# Nanobody design against an actinomycete glutaredoxin-like protein

The target is a glutaredoxin-like protein from Actinomycetes, or possibly one domain of it.

Target sequence: MADSQASTSPQSSDRQAIEVYWRPGCPFCRRLMRALRGSGLTLREVNIWEDAEAAARVRSVADGNETVPTVFIGDRALVNPSSRQVFAAIGHQPPPRLWDRLRGR

The binder is a 118-residue nanobody (VHH) that starts from this sequence: QVQLQESGGGLVQAGGSLRLSCAASGYTVSTNAMGWYRQAPGKEREFVAAIFPDGSTDYADSVKGRFTISRDNAKNTVYLQMNSLKPEDTAVYYCAAFREGNNRPDYWGQGTQVTVSS

Computed backbone of the complex, before any changes:
Amino acid sequence: MADSQASTSPQSSDRQAIEVYWRPGCPFCRRLMRALRGSGLTLREVNIWEDAEAAARVRSVADGNETVPTVFIGDRALVNPSSRQVFAAIGHQPPPRLWDRLRGR
Amino acid sequence: QVQLQESGGGLVQAGGSLRLSCAASGYTVSTNAMGWYRQAPGKEREFVAAIFPDGSTDYADSVKGRFTISRDNAKNTVYLQMNSLKPEDTAVYYCAAFREGNNRPDYWGQGTQVTVSS
Repeated sequence: MADSQASTSPQSSDRQAIEVYWRPGCPFCRRLMRALRGSGLTLREVNIWEDAEAAARVRSVADGNETVPTVFIGDRALVNPSSRQVFAAIGHQPPPRLWDRLRGR
Repeated sequence: QVQLQESGGGLVQAGGSLRLSCAASGYTVSTNAMGWYRQAPGKEREFVAAIFPDGSTDYADSVKGRFTISRDNAKNTVYLQMNSLKPEDTAVYYCAAFREGNNRPDYWGQGTQVTVSS
């Protein structure tokens, strides 16, 4: 069994390696992070107030602003996304809800 | 020019209720995010509740089930209904408004004192 695979060869769950850049007191951040955690995704949460390089990375994709939440999926950046936009970007499609199926008959 | 005016603070016994109001001018509460924050003496200001343009809400864990944020679009006013108050809810409460596209509060009211006696 090849448990020694290099960390540069991620598993099929690679799409779940999501970096969420946030700051304290941000309700948009709280709402997004709650939704993403509830879906079973593994998040790397980065507090930009404690990391100047992280703040600069956000500025590089948000027209010079420190707009949070900002989500990185590899080099792809989503500035102030909804949870649905994040799910779409990683290809995460939760099963349709029962009542959505009943409406679609 | 944005102005936020809080009211409704005061002294209340533990277990009691208060309703805070935040009247906004120069800012439309129905199309922007609004929040309540609080600061107890010697502590950092902390998030309490938010209401988003789509009407959804979020709360700090310490107030869930006890506090309710709401808005009245006709009066351009946001409310914080605070029930089952505890001494640890004692703080200055601030209304906060977010500029469109920003995720940090850009505008703050002057605050209203809430004191909960045991």

The site on the target combines helical residues (Pro27, Phe28, Arg30, Arg31 and Arg34) with loop residues (Arg23, Gly25, Asn65 through Pro69, and Asn80). Numbering runs sequentially along each chain and follows no antibody scheme.

All structures and shifts in binding described here are computed, not measured. Each variant changes one binder residue in the template, meaning the best design up to that point, and is compared with it.

1. With proline 105 changed to valine, in CDR3, predicted binding to the target is improved. The starting design cannot be placed reliably on the target, so there are no earlier contacts to compare. Val105 only grazes the target's Arg23, which seems too little to explain the gain. Proline restricts the backbone, and replacing it may let CDR3 take a more suitable shape. This variant becomes the template.

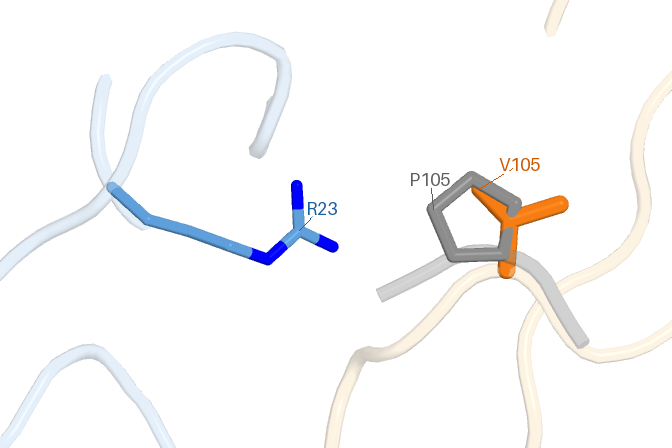
Proline 105 to valine near the target's Arg23, with the old side chain in gray, the new one in orange and target residues in blue. Only one of the repeated predictions is pictured each time, with dashes for its possible hydrogen bonds; the text counts only contacts that most of the models share.

2. Changing arginine 99 to aspartate, also in CDR3, increases predicted affinity relative to the template. Neither side chain keeps up a contact with the target, so the contacts offer no explanation. Swapping a positive charge for a negative one might ease the approach to an arginine-rich site, or it might affect the loop's shape. The template now carries Asp99 along with Val105.

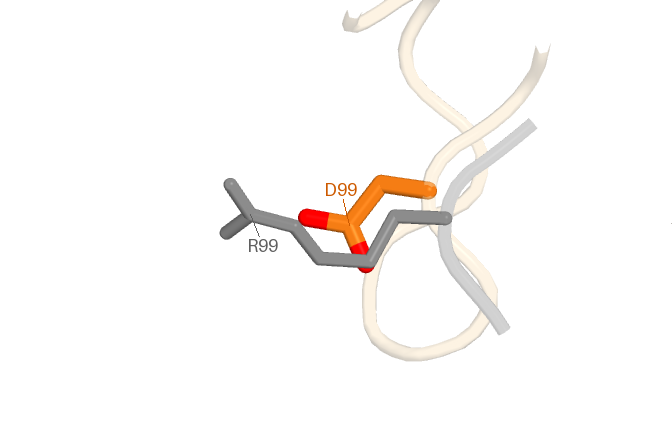
Arginine 99 to aspartate, with no target residue near enough to be drawn.

3. Following the change of asparagine 102 to tyrosine in CDR3, the binder is expected to hold the target less tightly. Asn102 lightly touches the target's Thr67 and Val68, whereas Tyr102 just reaches Asn65. Next door, the binder's Asn103 loses its backbone hydrogen bond to the target's Arg23. The large ring appears to unsettle the loop while adding little contact of its own.

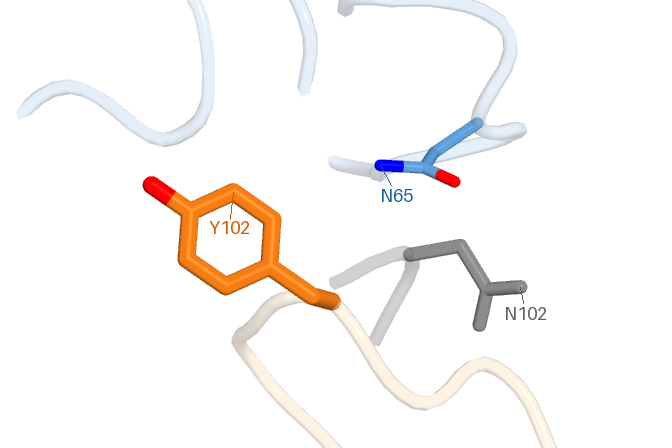
Asparagine 102 to tyrosine beside the target's Asn65, with the old binder laid onto the new pose.

4. Asparagine 102 to glycine underperforms the template in predicted binding. In place of the faint contacts with Thr67 and Val68, Gly102 makes a backbone hydrogen bond to the target's Thr67. However, the binder's Asn103 loses two hydrogen bonds, one from its own backbone to Arg23 and one to the backbone of Val68. Glycine's flexibility probably lets the loop shift, and the new bond does not seem to repay the loss. Asn102 stays in the template.

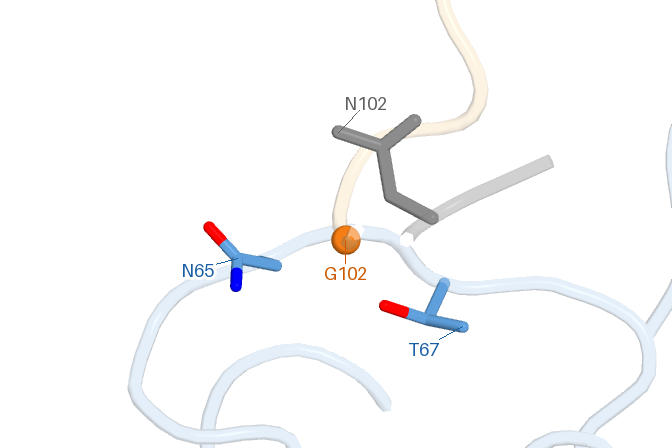
Asparagine 102 to glycine, with the target's Asn65 and Thr67.

5. When aspartate 54 is changed to asparagine, in CDR2, predicted binding goes down. Asp54 forms a salt bridge with the target's Arg31, which Asn54 merely brushes. The two side chains are nearly the same size and shape, so the negative charge is likely what matters here.

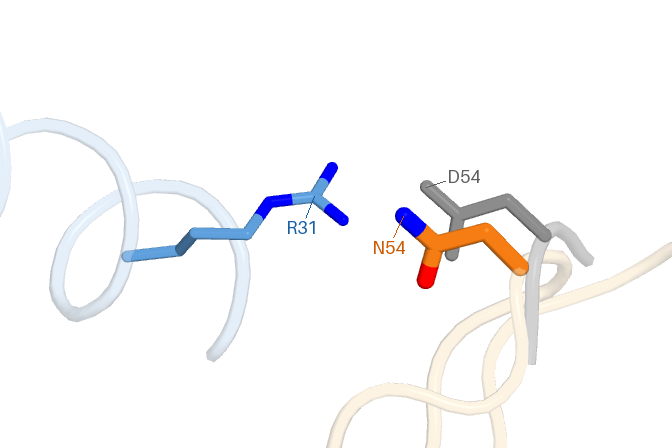
Aspartate 54 to asparagine, opposite the target's Arg31.

6. With asparagine 103 changed to glycine, in CDR3, modelled binding is severely impaired. Asn103 rests against the target's Phe28, hydrogen bonds to Asn80 and to the backbone of Val68, and uses its own backbone to bond to Arg23. Gly103 has only glancing contact with Arg23, Glu66 and Thr67. Asparagine's amide can both donate and accept hydrogen bonds, which suits these polar loops, and removing it seems to cost CDR3 an anchor.

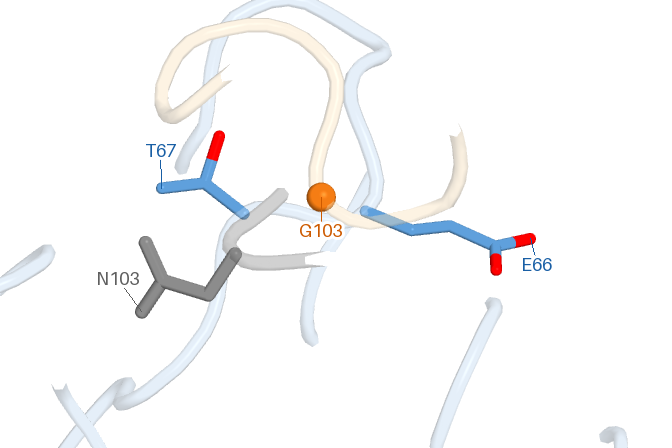
Asparagine 103 to glycine near the target's Glu66 and Thr67, with the old binder laid onto the new pose.

7. Changing phenylalanine 52 to methionine, in CDR2, sharply decreases predicted affinity. Phe52 lies against the target's Pro27, Phe28 and Arg31, while the methionine variant has no dependable pose. A flat aromatic ring is a good partner for proline, another aromatic ring and arginine alike. Methionine is hydrophobic too, but its flexible chain presumably cannot supply that broad face.

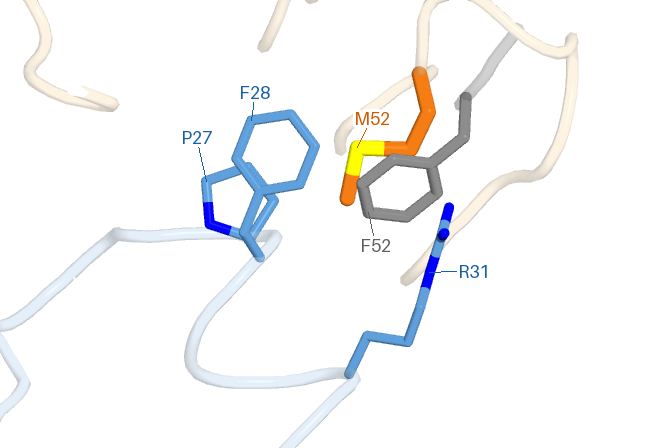
Phenylalanine 52 to methionine, with the target's Pro27, Phe28 and Arg31.

8. After arginine 104 is changed to phenylalanine, in CDR3, the binder is predicted to bind less tightly. Arg104 scarcely meets the target's Arg23, and Phe104 instead sits against Glu66. The contacts do not clearly account for the decline, though a nonpolar ring is a poor match for a carboxylate. Removing a positive charge near this site is evidently no guarantee of a predicted gain.

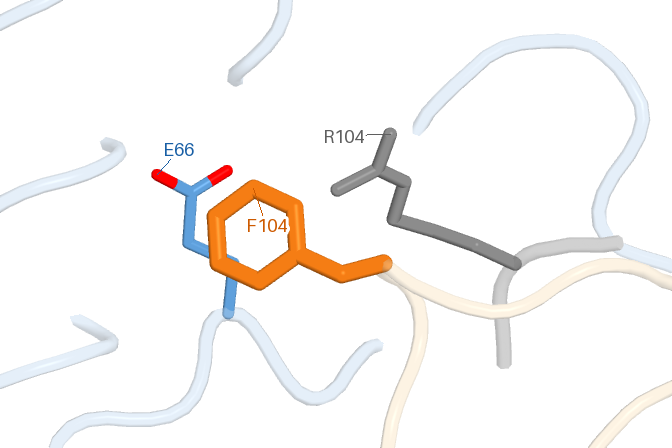
Arginine 104 to phenylalanine beside the target's Glu66, with the old binder laid onto the new pose.

9. Alanine 50 to lysine, in CDR2, falls far short of the template in computed binding. The methyl group of Ala50 fits against the target's Pro27, and with lysine the binder can no longer be placed with confidence. A long, charged side chain probably lacks both room and a partner at this close, nonpolar contact.

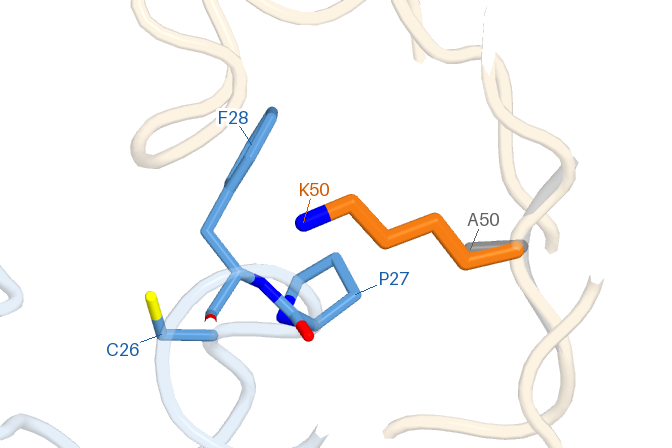
Alanine 50 to lysine, with the variant laid onto the earlier design's pose next to the target's Cys26, Pro27 and Phe28.

10. With aspartate 58 changed to tryptophan, in CDR2, predicted binding drops steeply. Asp58 makes salt bridges with both Arg30 and Arg34 on the target's helix. The variant adopts a different pose, in which Trp58 leans on the target's Pro24. Losing the paired charges, adding so much bulk, or both may be what dislodges the binder from its earlier position.

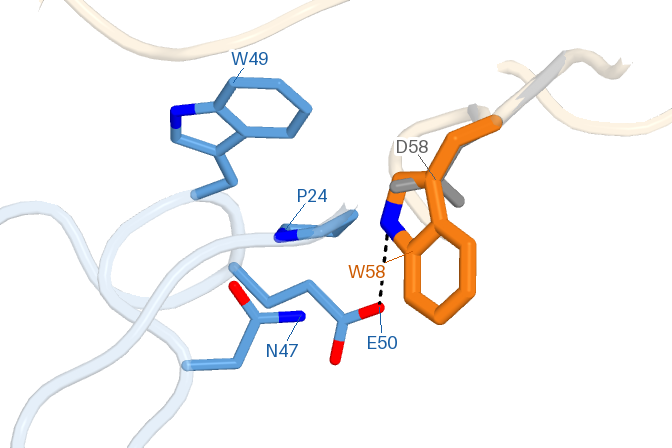
Aspartate 58 to tryptophan among the target's Pro24, Asn47, Trp49 and Glu50, with the old binder laid onto the new pose.

11. Under the change of phenylalanine 98 to methionine, in CDR3, predicted binding is impaired. Phe98 presses against the target's Pro27 and Phe28, but Met98 keeps only Pro27. Further along the loop, the binder's Gly101 gains a backbone-to-backbone hydrogen bond with the target's Val68, while Asn103 gives up its bond to that residue's backbone and settles against Glu66. These new contacts apparently do not make up for the lost ring contact and hydrogen bond.

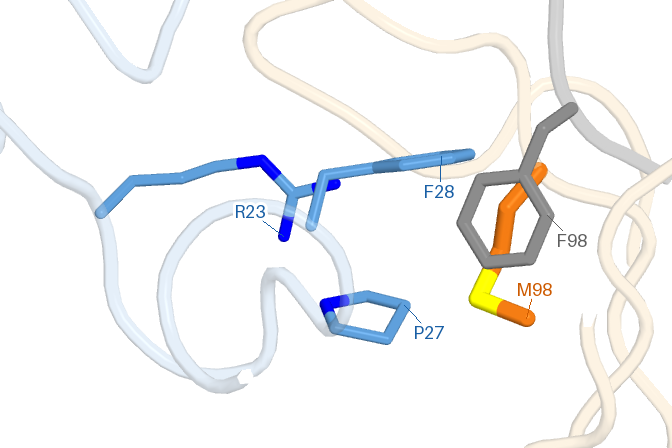
Phenylalanine 98 to methionine, with the target's Arg23, Pro27 and Phe28.

12. Changing phenylalanine 98 to leucine greatly decreases modelled affinity. The template's contacts with Pro27 and Phe28 give way to an uncertain pose. Since both nonaromatic replacements do worse than phenylalanine, hydrophobicity alone appears insufficient. Methionine may fare less badly because its longer, unbranched chain adapts more easily to the space left by the ring.

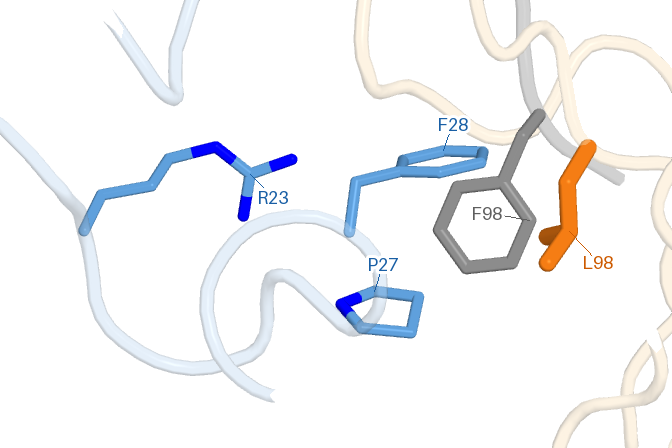
Phenylalanine 98 to leucine, with the target's Arg23, Pro27 and Phe28.

13. Following the change of alanine 50 to proline, the binder is expected to bind more weakly. Pro50 still rests on the target's Pro27, and the binder's Asp61 even gains a salt bridge with Arg30, so the contacts leave the decline unexplained. Proline may strain the backbone of the strand leading into the CDR2 loop. It costs less than lysine, consistent with a position that prefers something small and nonpolar.

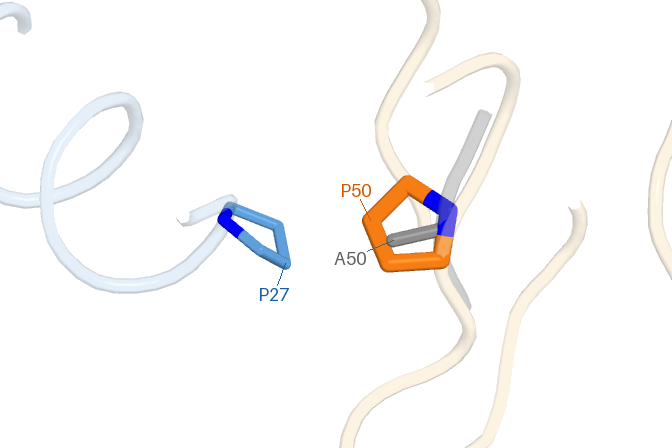
Alanine 50 to proline, against the target's Pro27.

14. Asparagine 102 to threonine outperforms the template in predicted binding. Where Asn102 only skims the target's Thr67 and Val68, Thr102 makes firm contact with Asn65, and the binder's Asn103 keeps its hydrogen bonds. Threonine is compact and branched close to the backbone, so it may steady the loop without tyrosine's bulk or glycine's looseness. Thr102 joins Asp99 and Val105 in the template.

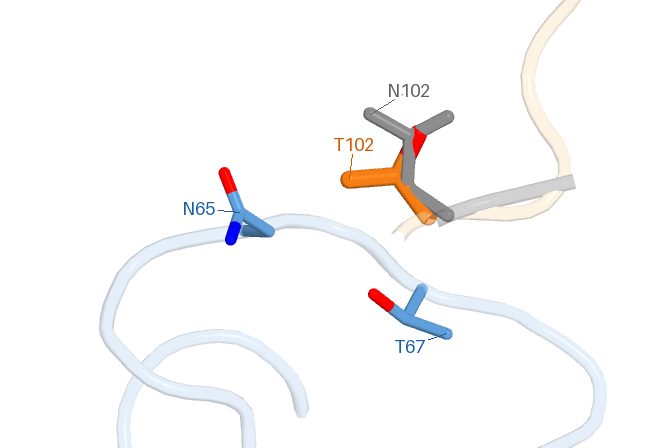
Asparagine 102 to threonine, with the target's Asn65 and Thr67.

15. When phenylalanine 52 is changed to glutamine, predicted binding goes down a long way. The ring that covers the target's Pro27, Phe28 and Arg31 is gone, and no reliable pose remains. Polar glutamine and nonpolar methionine give the same result, which points to the aromatic ring as the feature this position needs.

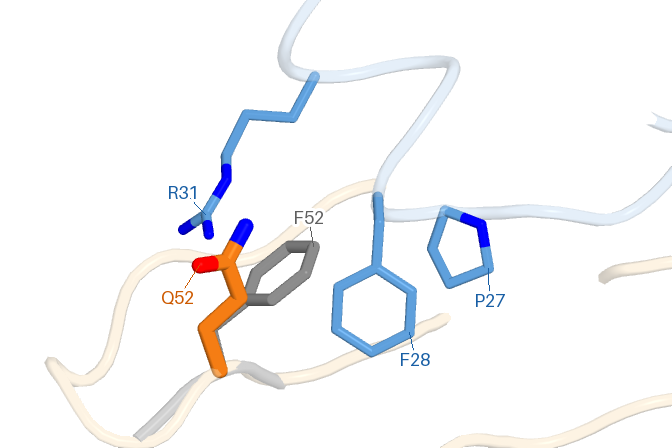
Phenylalanine 52 to glutamine, with the variant laid onto the earlier design's pose beside the target's Pro27, Phe28 and Arg31.

16. With aspartate 54 changed to glutamate, predicted binding is roughly preserved. Glu54 forms a salt bridge with the target's Arg31, just as Asp54 does. Taken with the asparagine variant, this suggests that charge matters more here than side-chain length. With no clear gain, the template keeps Asp54.

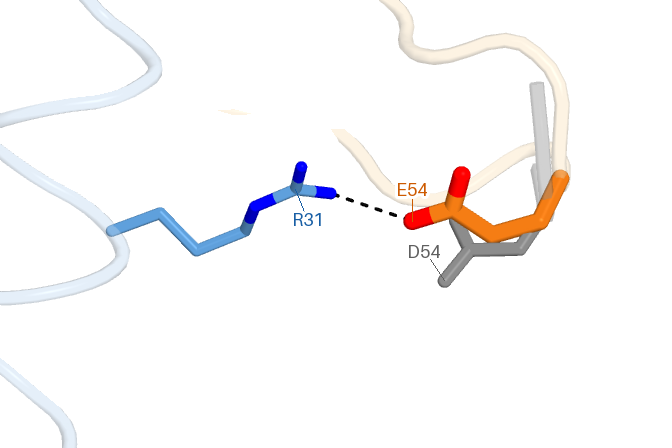
Aspartate 54 to glutamate, opposite the target's Arg31.

The best design overall is variant 14, which combines proline 105 to valine, arginine 99 to aspartate and asparagine 102 to threonine, all in CDR3. It is predicted to bind far better than the starting design, and its interface is modelled with confidence.

Final sequence: QVQLQESGGGLVQAGGSLRLSCAASGYTVSTNAMGWYRQAPGKEREFVAAIFPDGSTDYADSVKGRFTISRDNAKNTVYLQMNSLKPEDTAVYYCAAFDEGTNRVDYWGQGTQVTVSS

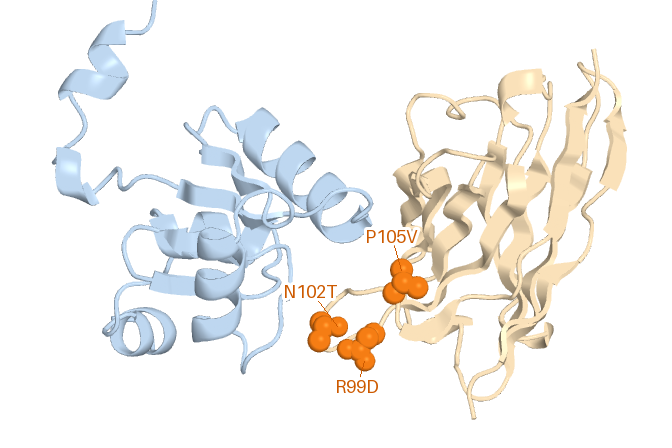
The whole final complex, with the target in pale blue, the binder in pale orange and the side chains that differ from the start as orange spheres.

The predictions favor a binder that surrounds the target's Pro27 and Phe28 with aromatic rings at positions 52 and 98, leaving a small alanine at 50. The binder's Ala33 also meets Phe28. In the framework, Phe47 lies against the target's Gly25, Pro27 and Arg30, and Tyr37 hydrogen bonds to the backbone of Gly25, although no variant tests these three binder positions.

For the arginines on the target's helix, the predictions favor acidic partners: aspartate or glutamate at 54 for Arg31, and aspartate at 58 for Arg30 and Arg34. The binder's Ser56 and the backbone of Tyr59 add hydrogen bonds to Arg31 and Arg30, respectively. Against the target's loops, the preference is for asparagine at 103, with its network of hydrogen bonds, and a compact threonine at 102. Asp99 and Val105 help in the models despite little or no direct contact.

The predictions argue against replacing the rings at 52 and 98, neutralizing the acids at 54 and 58, putting lysine or proline at 50, introducing an aromatic ring at 102 or 104, and placing glycine at 102 or 103. A new contact tends not to pay off when it comes at the expense of those that already hold the binder in place.